A tryptophan, set immediately before the Cys-x-x-Cys motif, marked one edge of the site on this target, a TlpA family protein disulfide reductase from Spirosomataceae. Nearby lay a short helix, a serine- and glycine-rich loop and several aspartates. The binder was a nanobody, and each variant was made from the best design so far. All the structures and binding outcomes here were computed, and none was measured at the bench.

The target sequence was: MKITRYKLFILLFYSGYFATDQQVKVIKYPALDKLINQTKDSVLVVNFWATWCKPCVEELPHFEKVSAQYKNKSVKVVLINLDAVADLNKKVKPFVAKNKLRATTIYLLDEPDYNSWIDKVSTDWSGSLPFTLIVSPENKSRKSFEQPLTQNQLETALKAFVQ

The starting nanobody was: EVQLVESGGGLVQPGGSLTLSCAASGSIFGILGMAWYRQAPGKKRELVAGIFSNGDIMYADSVKGRFTISRDNAKNSVYLQMNSLRAEDTAVYYCAVSDGAFVRLTHWGQGTLVTVSS

Co-folded model of the target and the binder:
């Protein structure tokens, strides 16, 4: 029932000095839906992961590298974390910092009732992690992977979208 | 194969209490999440309470403060304590669990009927 709004703490004396965006922002499903369906002008790579998911954690460097390689191209790599929101500050943020995940956008999706939303993301998704979705602008085409991806597999799949 | 058996349903007066139980049996390795759903006649199935795979505990707004979910890992069981029952709580209640390979709930019980009527 409660809508949680995320506030950027803007320092009045430092406008524009540094971006005040949190490293990991918390979102709900409507924001994820908008991201997937309404992103214009970019191919979107969406990866679903959790800190307790070992194969998820092992593949994250591939996504970080691809995001850095496609910097200033029309590609956005977004990591959707599924840890409990109560673990954001204790587990998720320290993990992101330790693993130097700086080239990707990272959200925590605070939607623990997975059956309410995962079919809306993809009807082919059985609910195992990791799960990767590649989406053309405005969701005109898509490809999903319910498996860990090697660097080469990720790059090959992405090249099919940017060509 | 996972099998779920719900019990504890029945007829109860408004303001009364019931405890629902769900025992999971079969080849179960690491149940990640357990939840109760309900479906009233002519309505969609809705979440009542869950202990989810990420560790979160959720309650539907309509049951907060009245219902309590709990689990006993030694018995592979989940419970729903239902207090201060109302006519609108009348429904078939389903237990659901996630297989350790999945974040979503993958196995469902056949349901137990709860009727709240004077």
């Amino acid at each position: 029932m409660k809508i949680t709004r995320y506030k950027l703490f803007i320092l009045l004396f430092y406008s524009g000095y540094f971006a005040t965006d949190q490293q990991v922002k918390v979102i709900k499903y409507p924001a994820l839906d908008k991201l997937i369906n309404q992103t214009k002008d970019s191919v979107l790579v969406v990866n679903f992961w959790a800190t307790w998911c070992k194969p998820c954690v092992e593949e994250l460097p591939h996504f970080e590298k691809v995001s850095a390689q496609y910097k200033n191209k029309s590609v956005k790599v977004v990591l959707i974390n599924l840890d409990a929101v109560a673990d954001l500050n204790k587990k998720v943020k320290p993990f992101v910092a330790k693993n130097k995940l700086r080239a990707t956008t990272i959200y925590l999706l605070d939607e623990p009732d997975y059956n309410s939303w995962i079919d809306k993301v993809s009807t082919d998704w059985s609910g195992s992690l990791p799960f990767t979705l590649i989406v053309s602008p405005e969701n005109k085409s898509r490809k999903s992977f319910e498996q860990p991806l090697t660097q080469n597999q990720l790059e090959t799949a992405l090249k099919a979208f940017v060509q | 194969e996972v099998q779920l058996v719900e019990s504890g349903g029945g007829l109860v007066q408004p303001g009364g209490s019931l405890t629902l139980s769900c025992a999971a049996s079969g080849s179960i390795f690491g149940i990640l999440g357990m939840a109760w759903y309900r479906q009233a006649p002519g309505k969609k199935r809705e979440l009542v309470a869950g202990i989810f795979s990420n560790g979160d505990i959720m309650y539907a707004d309509s049951v907060k403060g009245r219902f309590t979910i709990s689990r006993d890992n030694a018995k592979n069981s989940v419970y729903l304590q239902m207090n201060s029952l109302r006519a609108e709580d009348t429904a078939v209640y389903y237990c659901a669990v996630s297989d350790g390979a999945f974040v979503r709930l993958t196995h469902w019980g056949q349901g137990t009927l709860v009727t709240v009527s004077s």

Residues were numbered sequentially along each chain, without an antibody numbering scheme. In the starting model, the binder's CDR3 lay along target loop S126 to L129, with V103 pairing its backbone with target G127 and R104 forming a salt bridge to target D119. CDR2 covered target D83, A84, P112 and D113, and the binder's framework residue Y37 hydrogen-bonded to that same D113.

M58N, compared with the starting design, was predicted to reduce affinity for the target. The CDR2 methionine had rested against target P112, and with asparagine there the complex could not be modelled reliably. A shorter, polar side chain was probably a poorer partner for the proline ring, at least in this starting arrangement. The starting design was retained.

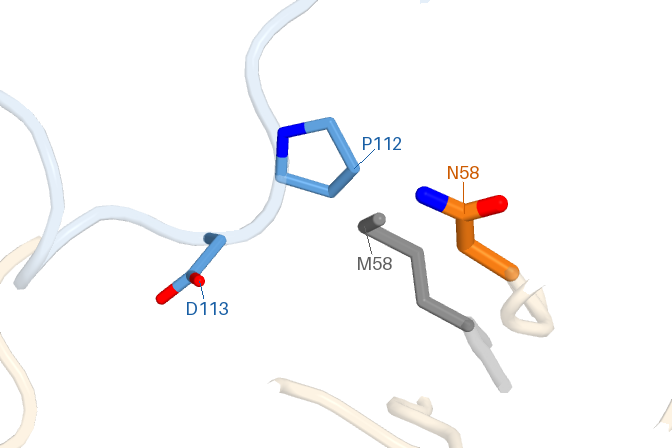
M58N near target P112 and D113, with the old side chain in gray, the new one in orange and target residues in blue. Each close-up shows one of several predicted models, with close polar atoms joined by dashes; the text follows the consensus of the predictions, so the two can differ.

The N54D+D56T+M58L+F102Y variant underperformed the starting design in computed binding. Binder N54 had lain against target D83 and A84, D56 and M58 against target P112, and F102 along the target's serine-rich loop. No dependable pose emerged to show what took their place. A new carboxylate beside target D83 may have been repelled, but the four replacements could not be judged separately, and all were dropped.

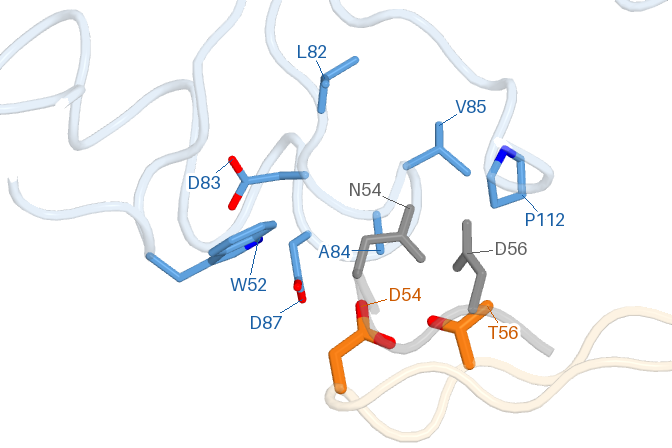
N54D and D56T, overlaid on the earlier pose near target D83, A84, D87 and P112.

Once N54L was introduced, the nanobody became a weaker binder in the prediction. Leucine is close to asparagine in size but cannot hydrogen-bond through its side chain, so it may have been an awkward neighbour for the charge of target D83. The variant's placement was too uncertain to check this, and N54 stayed.

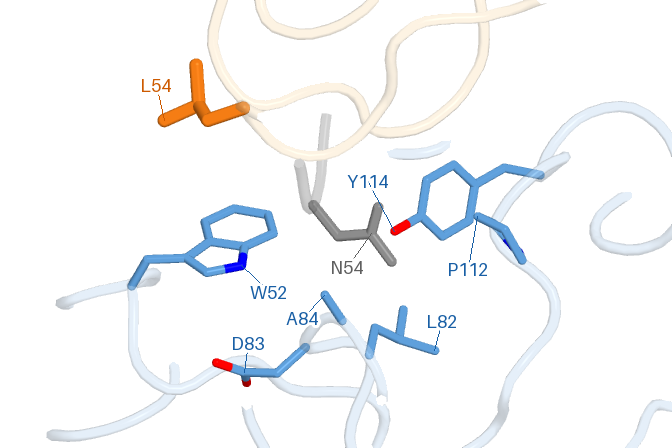
N54L, overlaid on the earlier pose near target W52, D83 and A84.

F102T left the binder's modelled hold on the target tighter than that of the starting design. Threonine touched the same target residues as phenylalanine had, S126, G127 and S128. Nearby, binder R104 gave up its packing against target G127 and gained a hydrogen bond to the backbone of S126. In this setting the smaller side chain may have let CDR3 settle better against the loop. This variant became the best design so far.

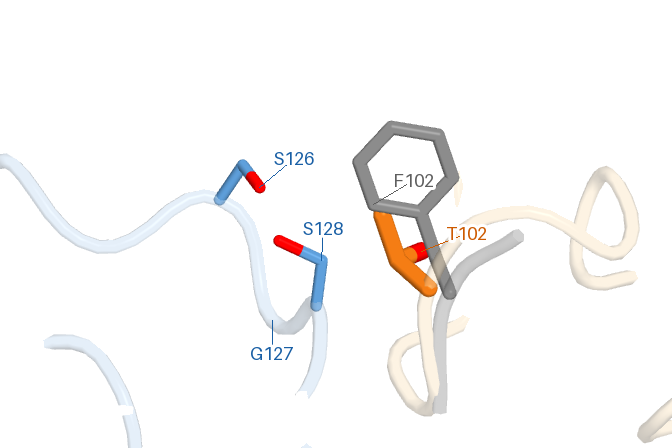
F102T beside target S126, G127 and S128.

G33L+M58N+A101Y+T102S, compared with the F102T design, was predicted to enhance affinity greatly. In CDR1, leucine reached target Y114, where glycine had made no lasting contact. Binder S102 hydrogen-bonded to the backbone of target S126 and G127, where threonine had only packed. N58 lay against target A84 as well as P112, while Y101 merely grazed target S128 and L129.

The whole nanobody also shifted. Its F52 left target P112 and D113 for the site's tryptophan, W52, and its framework residues Y37 and L47 packed against target D113 and P112, respectively. Binder N54 lost its contact with target D83. The altered pose may explain why M58N, unfavorable alone, was accommodated here. No single replacement could be credited, and all four were carried forward.

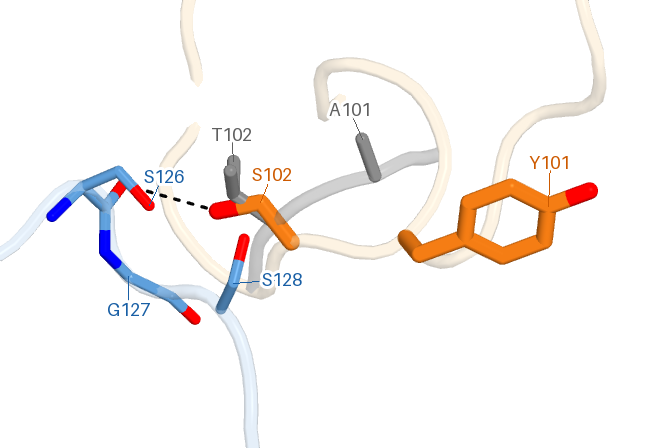
T102S and A101Y beside target S126, G127 and S128.

The predicted binding of the L32N+D56S+S102F+V103I variant paralleled that of the best design so far. Isoleucine kept valine's backbone bond to target G127 and reached further, to target L82, W117, I118, W125 and L129. Binder S56 exchanged a salt bridge for hydrogen bonds to target D87 and K91. However, N32 largely let go of target W52, and F102 traded serine's hydrogen bonds for packing. Gains and losses may have cancelled, and the set was not kept.

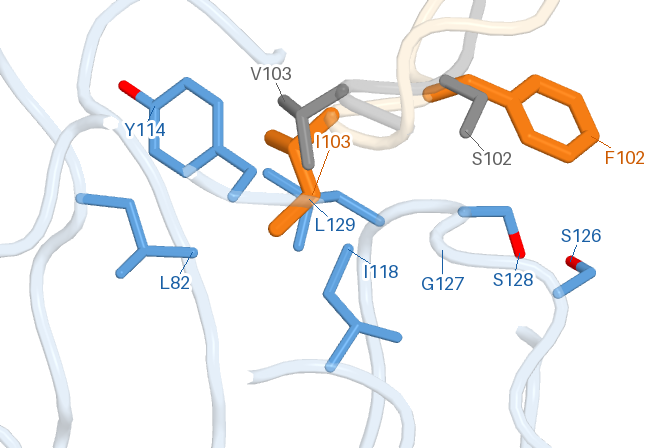
V103I and S102F among target L82, Y114, I118 and the loop from S126 to L129.

With D56G, the nanobody was expected to bind neither more tightly nor more weakly. The binder's aspartate had formed a salt bridge with target K91 while sitting close to the negative charges of target D83 and D87. Glycine only brushed this patch, so an attraction and a repulsion probably disappeared together. Binder N54 also picked up contacts with target W52 and K91. D56 remained.

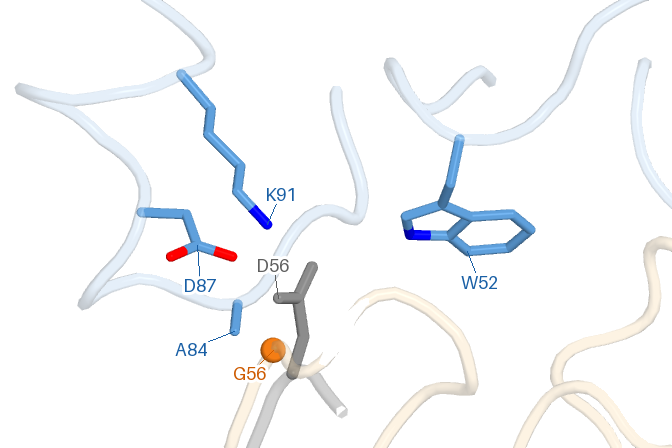
D56G near target W52, A84, D87 and K91.

L33F+Y101R+R104Q+L105N left the computed hold on the target far looser than that of the best design so far. No trustworthy complex was obtained, so only the old contacts offered clues. Binder R104 had tied together target D119, I118 and the backbone of W125 and S126, and a shorter, neutral glutamine could not have kept the salt bridge. Phenylalanine at binder position 33 might also have crowded target Y114. The cause was not isolated, and all four were discarded.

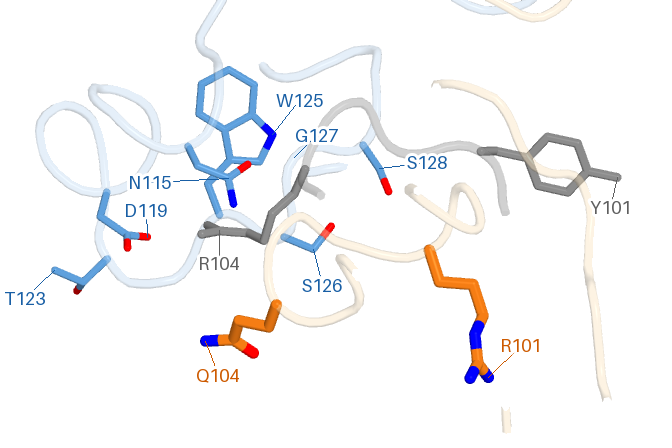
R104Q and Y101R, overlaid on the earlier pose near target D119, W125, S126 and S128.

I28T was predicted to preserve the affinity of the best design so far. Neither isoleucine nor threonine made a persistent contact from this CDR1 position, which was presumably why the change in polarity mattered so little. I28 was kept.

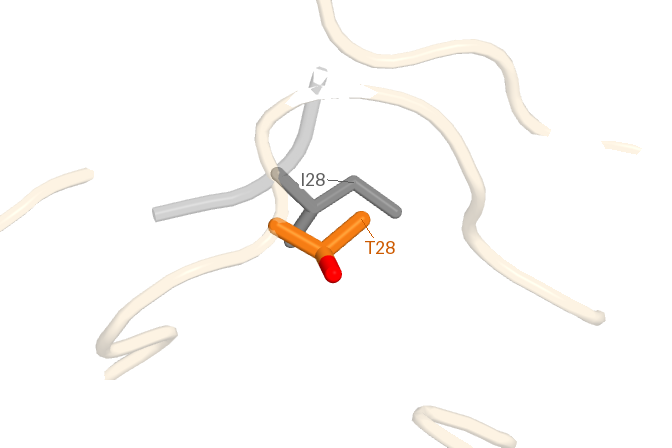
I28T, with no target residue near enough to be drawn.

The N58A variant matched the best design so far in modelled binding. Alanine lost asparagine's contact with target A84 but still touched P112. In the shifted pose, the amide therefore seemed to contribute little on balance. The replacement was not adopted.

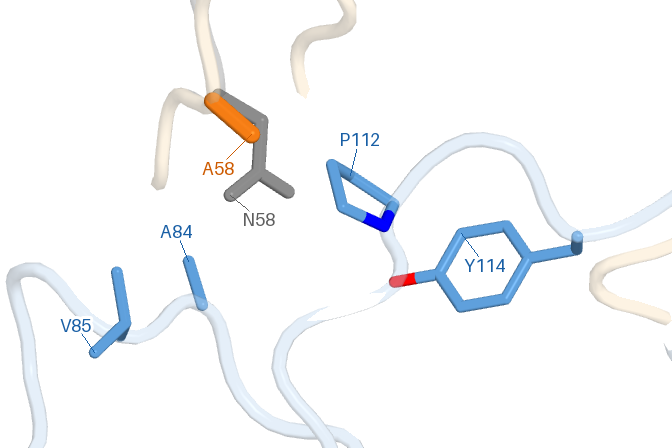
N58A near target A84, V85, P112 and Y114.

Once L32M+F52I+D56Y+V103L was introduced, the nanobody was predicted to be a weaker binder. Its M32, I52, Y56 and L103 all touched target W52, but I52 lacked phenylalanine's contact with target Y114, and Y56 packed against target K91 without a salt bridge. L103 kept the backbone pairing, yet its neighbour S102 lost a hydrogen bond to target G127, and R104 came away from target I118. Poorer aromatic packing and a disturbed CDR3 were both plausible causes. None of these replacements went forward.

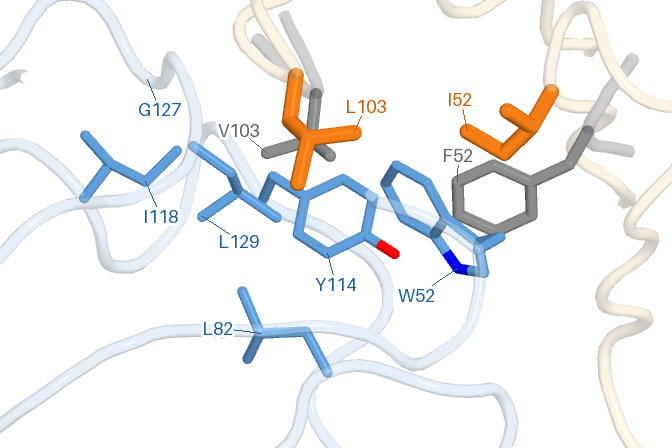
V103L and F52I among target W52, Y114, I118, G127 and L129.

R104K left the predicted hold on the target about as it was. Lysine preserved the salt bridge to target D119 and the contact with S126, but lost arginine's hydrogen bonds to the target backbone and its packing against I118. Binder S102 also lost its bond to target G127. This suggested that the positive charge was the more important part of arginine's contribution. R104 stayed in place.

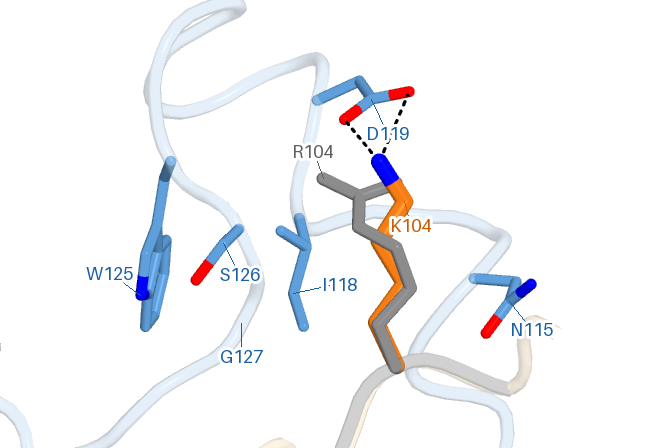
R104K near target I118, D119, W125 and S126.

D99F, compared with the best design so far, was predicted to enhance affinity. Neither side chain made steady contact with the target, and the only gain was packing between binder L105 and target N115, so the contacts did not readily explain the result. Phenylalanine might have supported the shape of CDR3, or losing a negative charge might have helped near an acidic site. The replacement was carried forward.

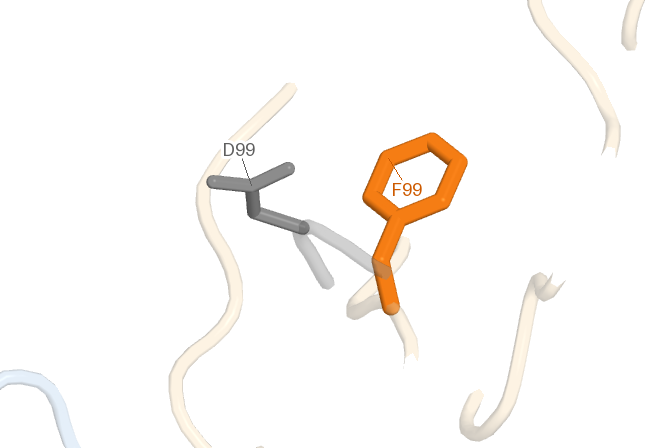
D99F, with no target residue within drawing distance.

The S102E variant's computed binding was on a par with that of the design carrying D99F. Serine had hydrogen-bonded to the backbone of target G127, whereas glutamate lay along target S126 to S128. The wider contact may have made up for the lost bond. Serine was retained.

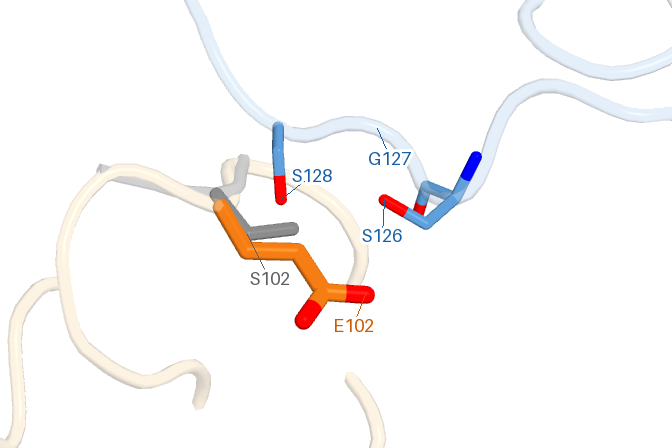
S102E beside target S126, G127 and S128.

With F52K+I57Y+N58Y+R104Q, the nanobody became a weaker binder in the calculations. Its K52 still touched target W52 but swapped packing against Y114 for a hydrogen bond. Binder Y58 kept only target P112, losing A84 and a hydrogen bond that asparagine now made to Y114, while position 57 stayed peripheral. Q104 retained only its contact with target S126. Given that lysine had been tolerated there, the missing salt bridge to target D119 was a likely contributor, although R104Q was never tried alone. The set was rejected.

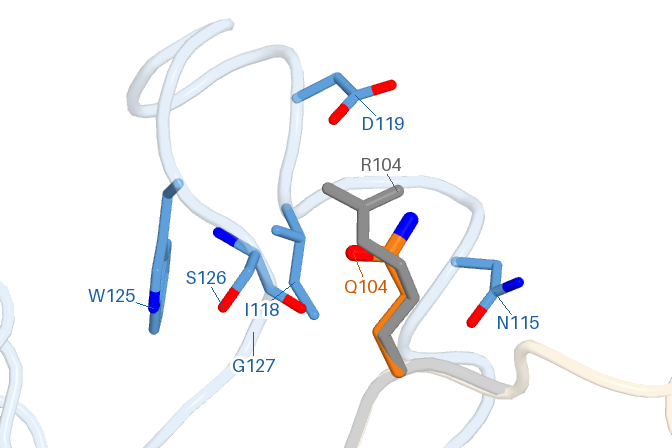
R104Q near target N115, I118, D119, W125 and S126.

D56G, now made in the design carrying D99F, left the expected hold on the target essentially unchanged. Again the salt bridge to target K91 vanished along with the unfavorable approach to target D83 and D87, consistent with opposing charge effects. Binder N54 gained contact with target W52, while L105 lost its packing against target N115. The aspartate was kept.

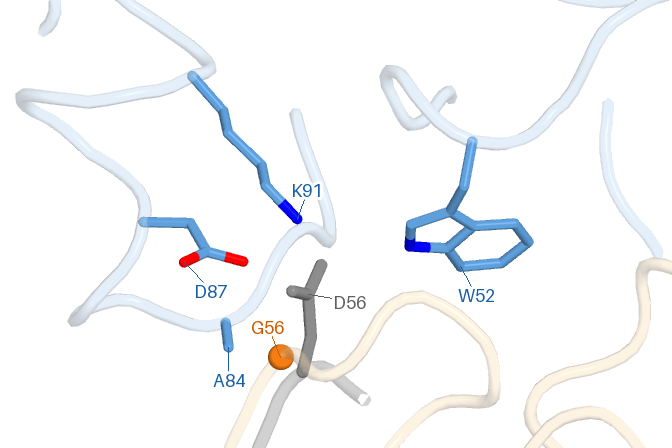
D56G beside target W52, A84, D87 and K91.

Y101N was predicted to maintain the affinity of the best design so far. In that design's model, the tyrosine lay against target W52, C53 and P55 and made a main-chain hydrogen bond with target L129. Asparagine lost the packing but kept the bond, suggesting that the ring was dispensable. The replacement was not taken up.

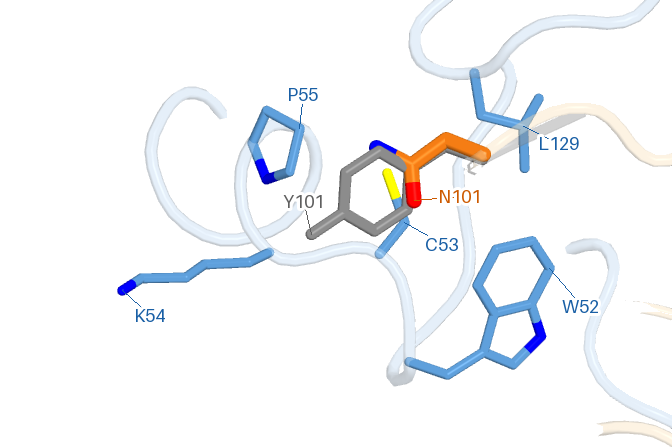
Y101N near target W52, C53, P55 and L129.

The best design overall carried G33L+M58N+D99F+A101Y+F102S relative to the start. It was predicted to bind far better than the starting nanobody, and its interface was modelled with confidence.

Its sequence was: EVQLVESGGGLVQPGGSLTLSCAASGSIFGILLMAWYRQAPGKKRELVAGIFSNGDINYADSVKGRFTISRDNAKNSVYLQMNSLRAEDTAVYYCAVSFGYSVRLTHWGQGTLVTVSS

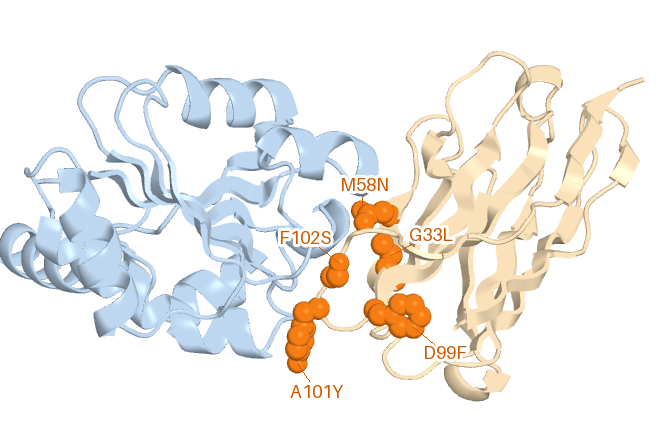
The final complex, with the target in pale blue, the binder in pale orange and side chains that differ from the start as orange spheres.

Taken together, the predictions favored a binder whose CDR3 hydrogen-bonded along the target through its main chain, from positions 101, 103 and 105 to target L129, G127 and N115, respectively. They favored a positive side chain at binder position 104, arginine or lysine, facing target D119. Position 103 held a branched hydrophobic residue against target W52 and Y114, with valine retained and isoleucine tolerated in combination. A small hydroxyl side chain suited position 102, although larger ones were later accommodated.

The favored design also covered target W52 and Y114 with binder L32, L33 and F52, met target P112 and D113 with framework Y37 and L47, and had phenylalanine in place of aspartate at position 99. Binder positions 28, 56, 58 and 101 accepted smaller residues once the pose had shifted. The predictions argued against leucine at position 54 and against M58N alone in the starting pose. More tentatively, because these came only in combinations, they disfavored an acid at position 54, loss of the aromatic ring at 52 and loss of the positive charge at 104.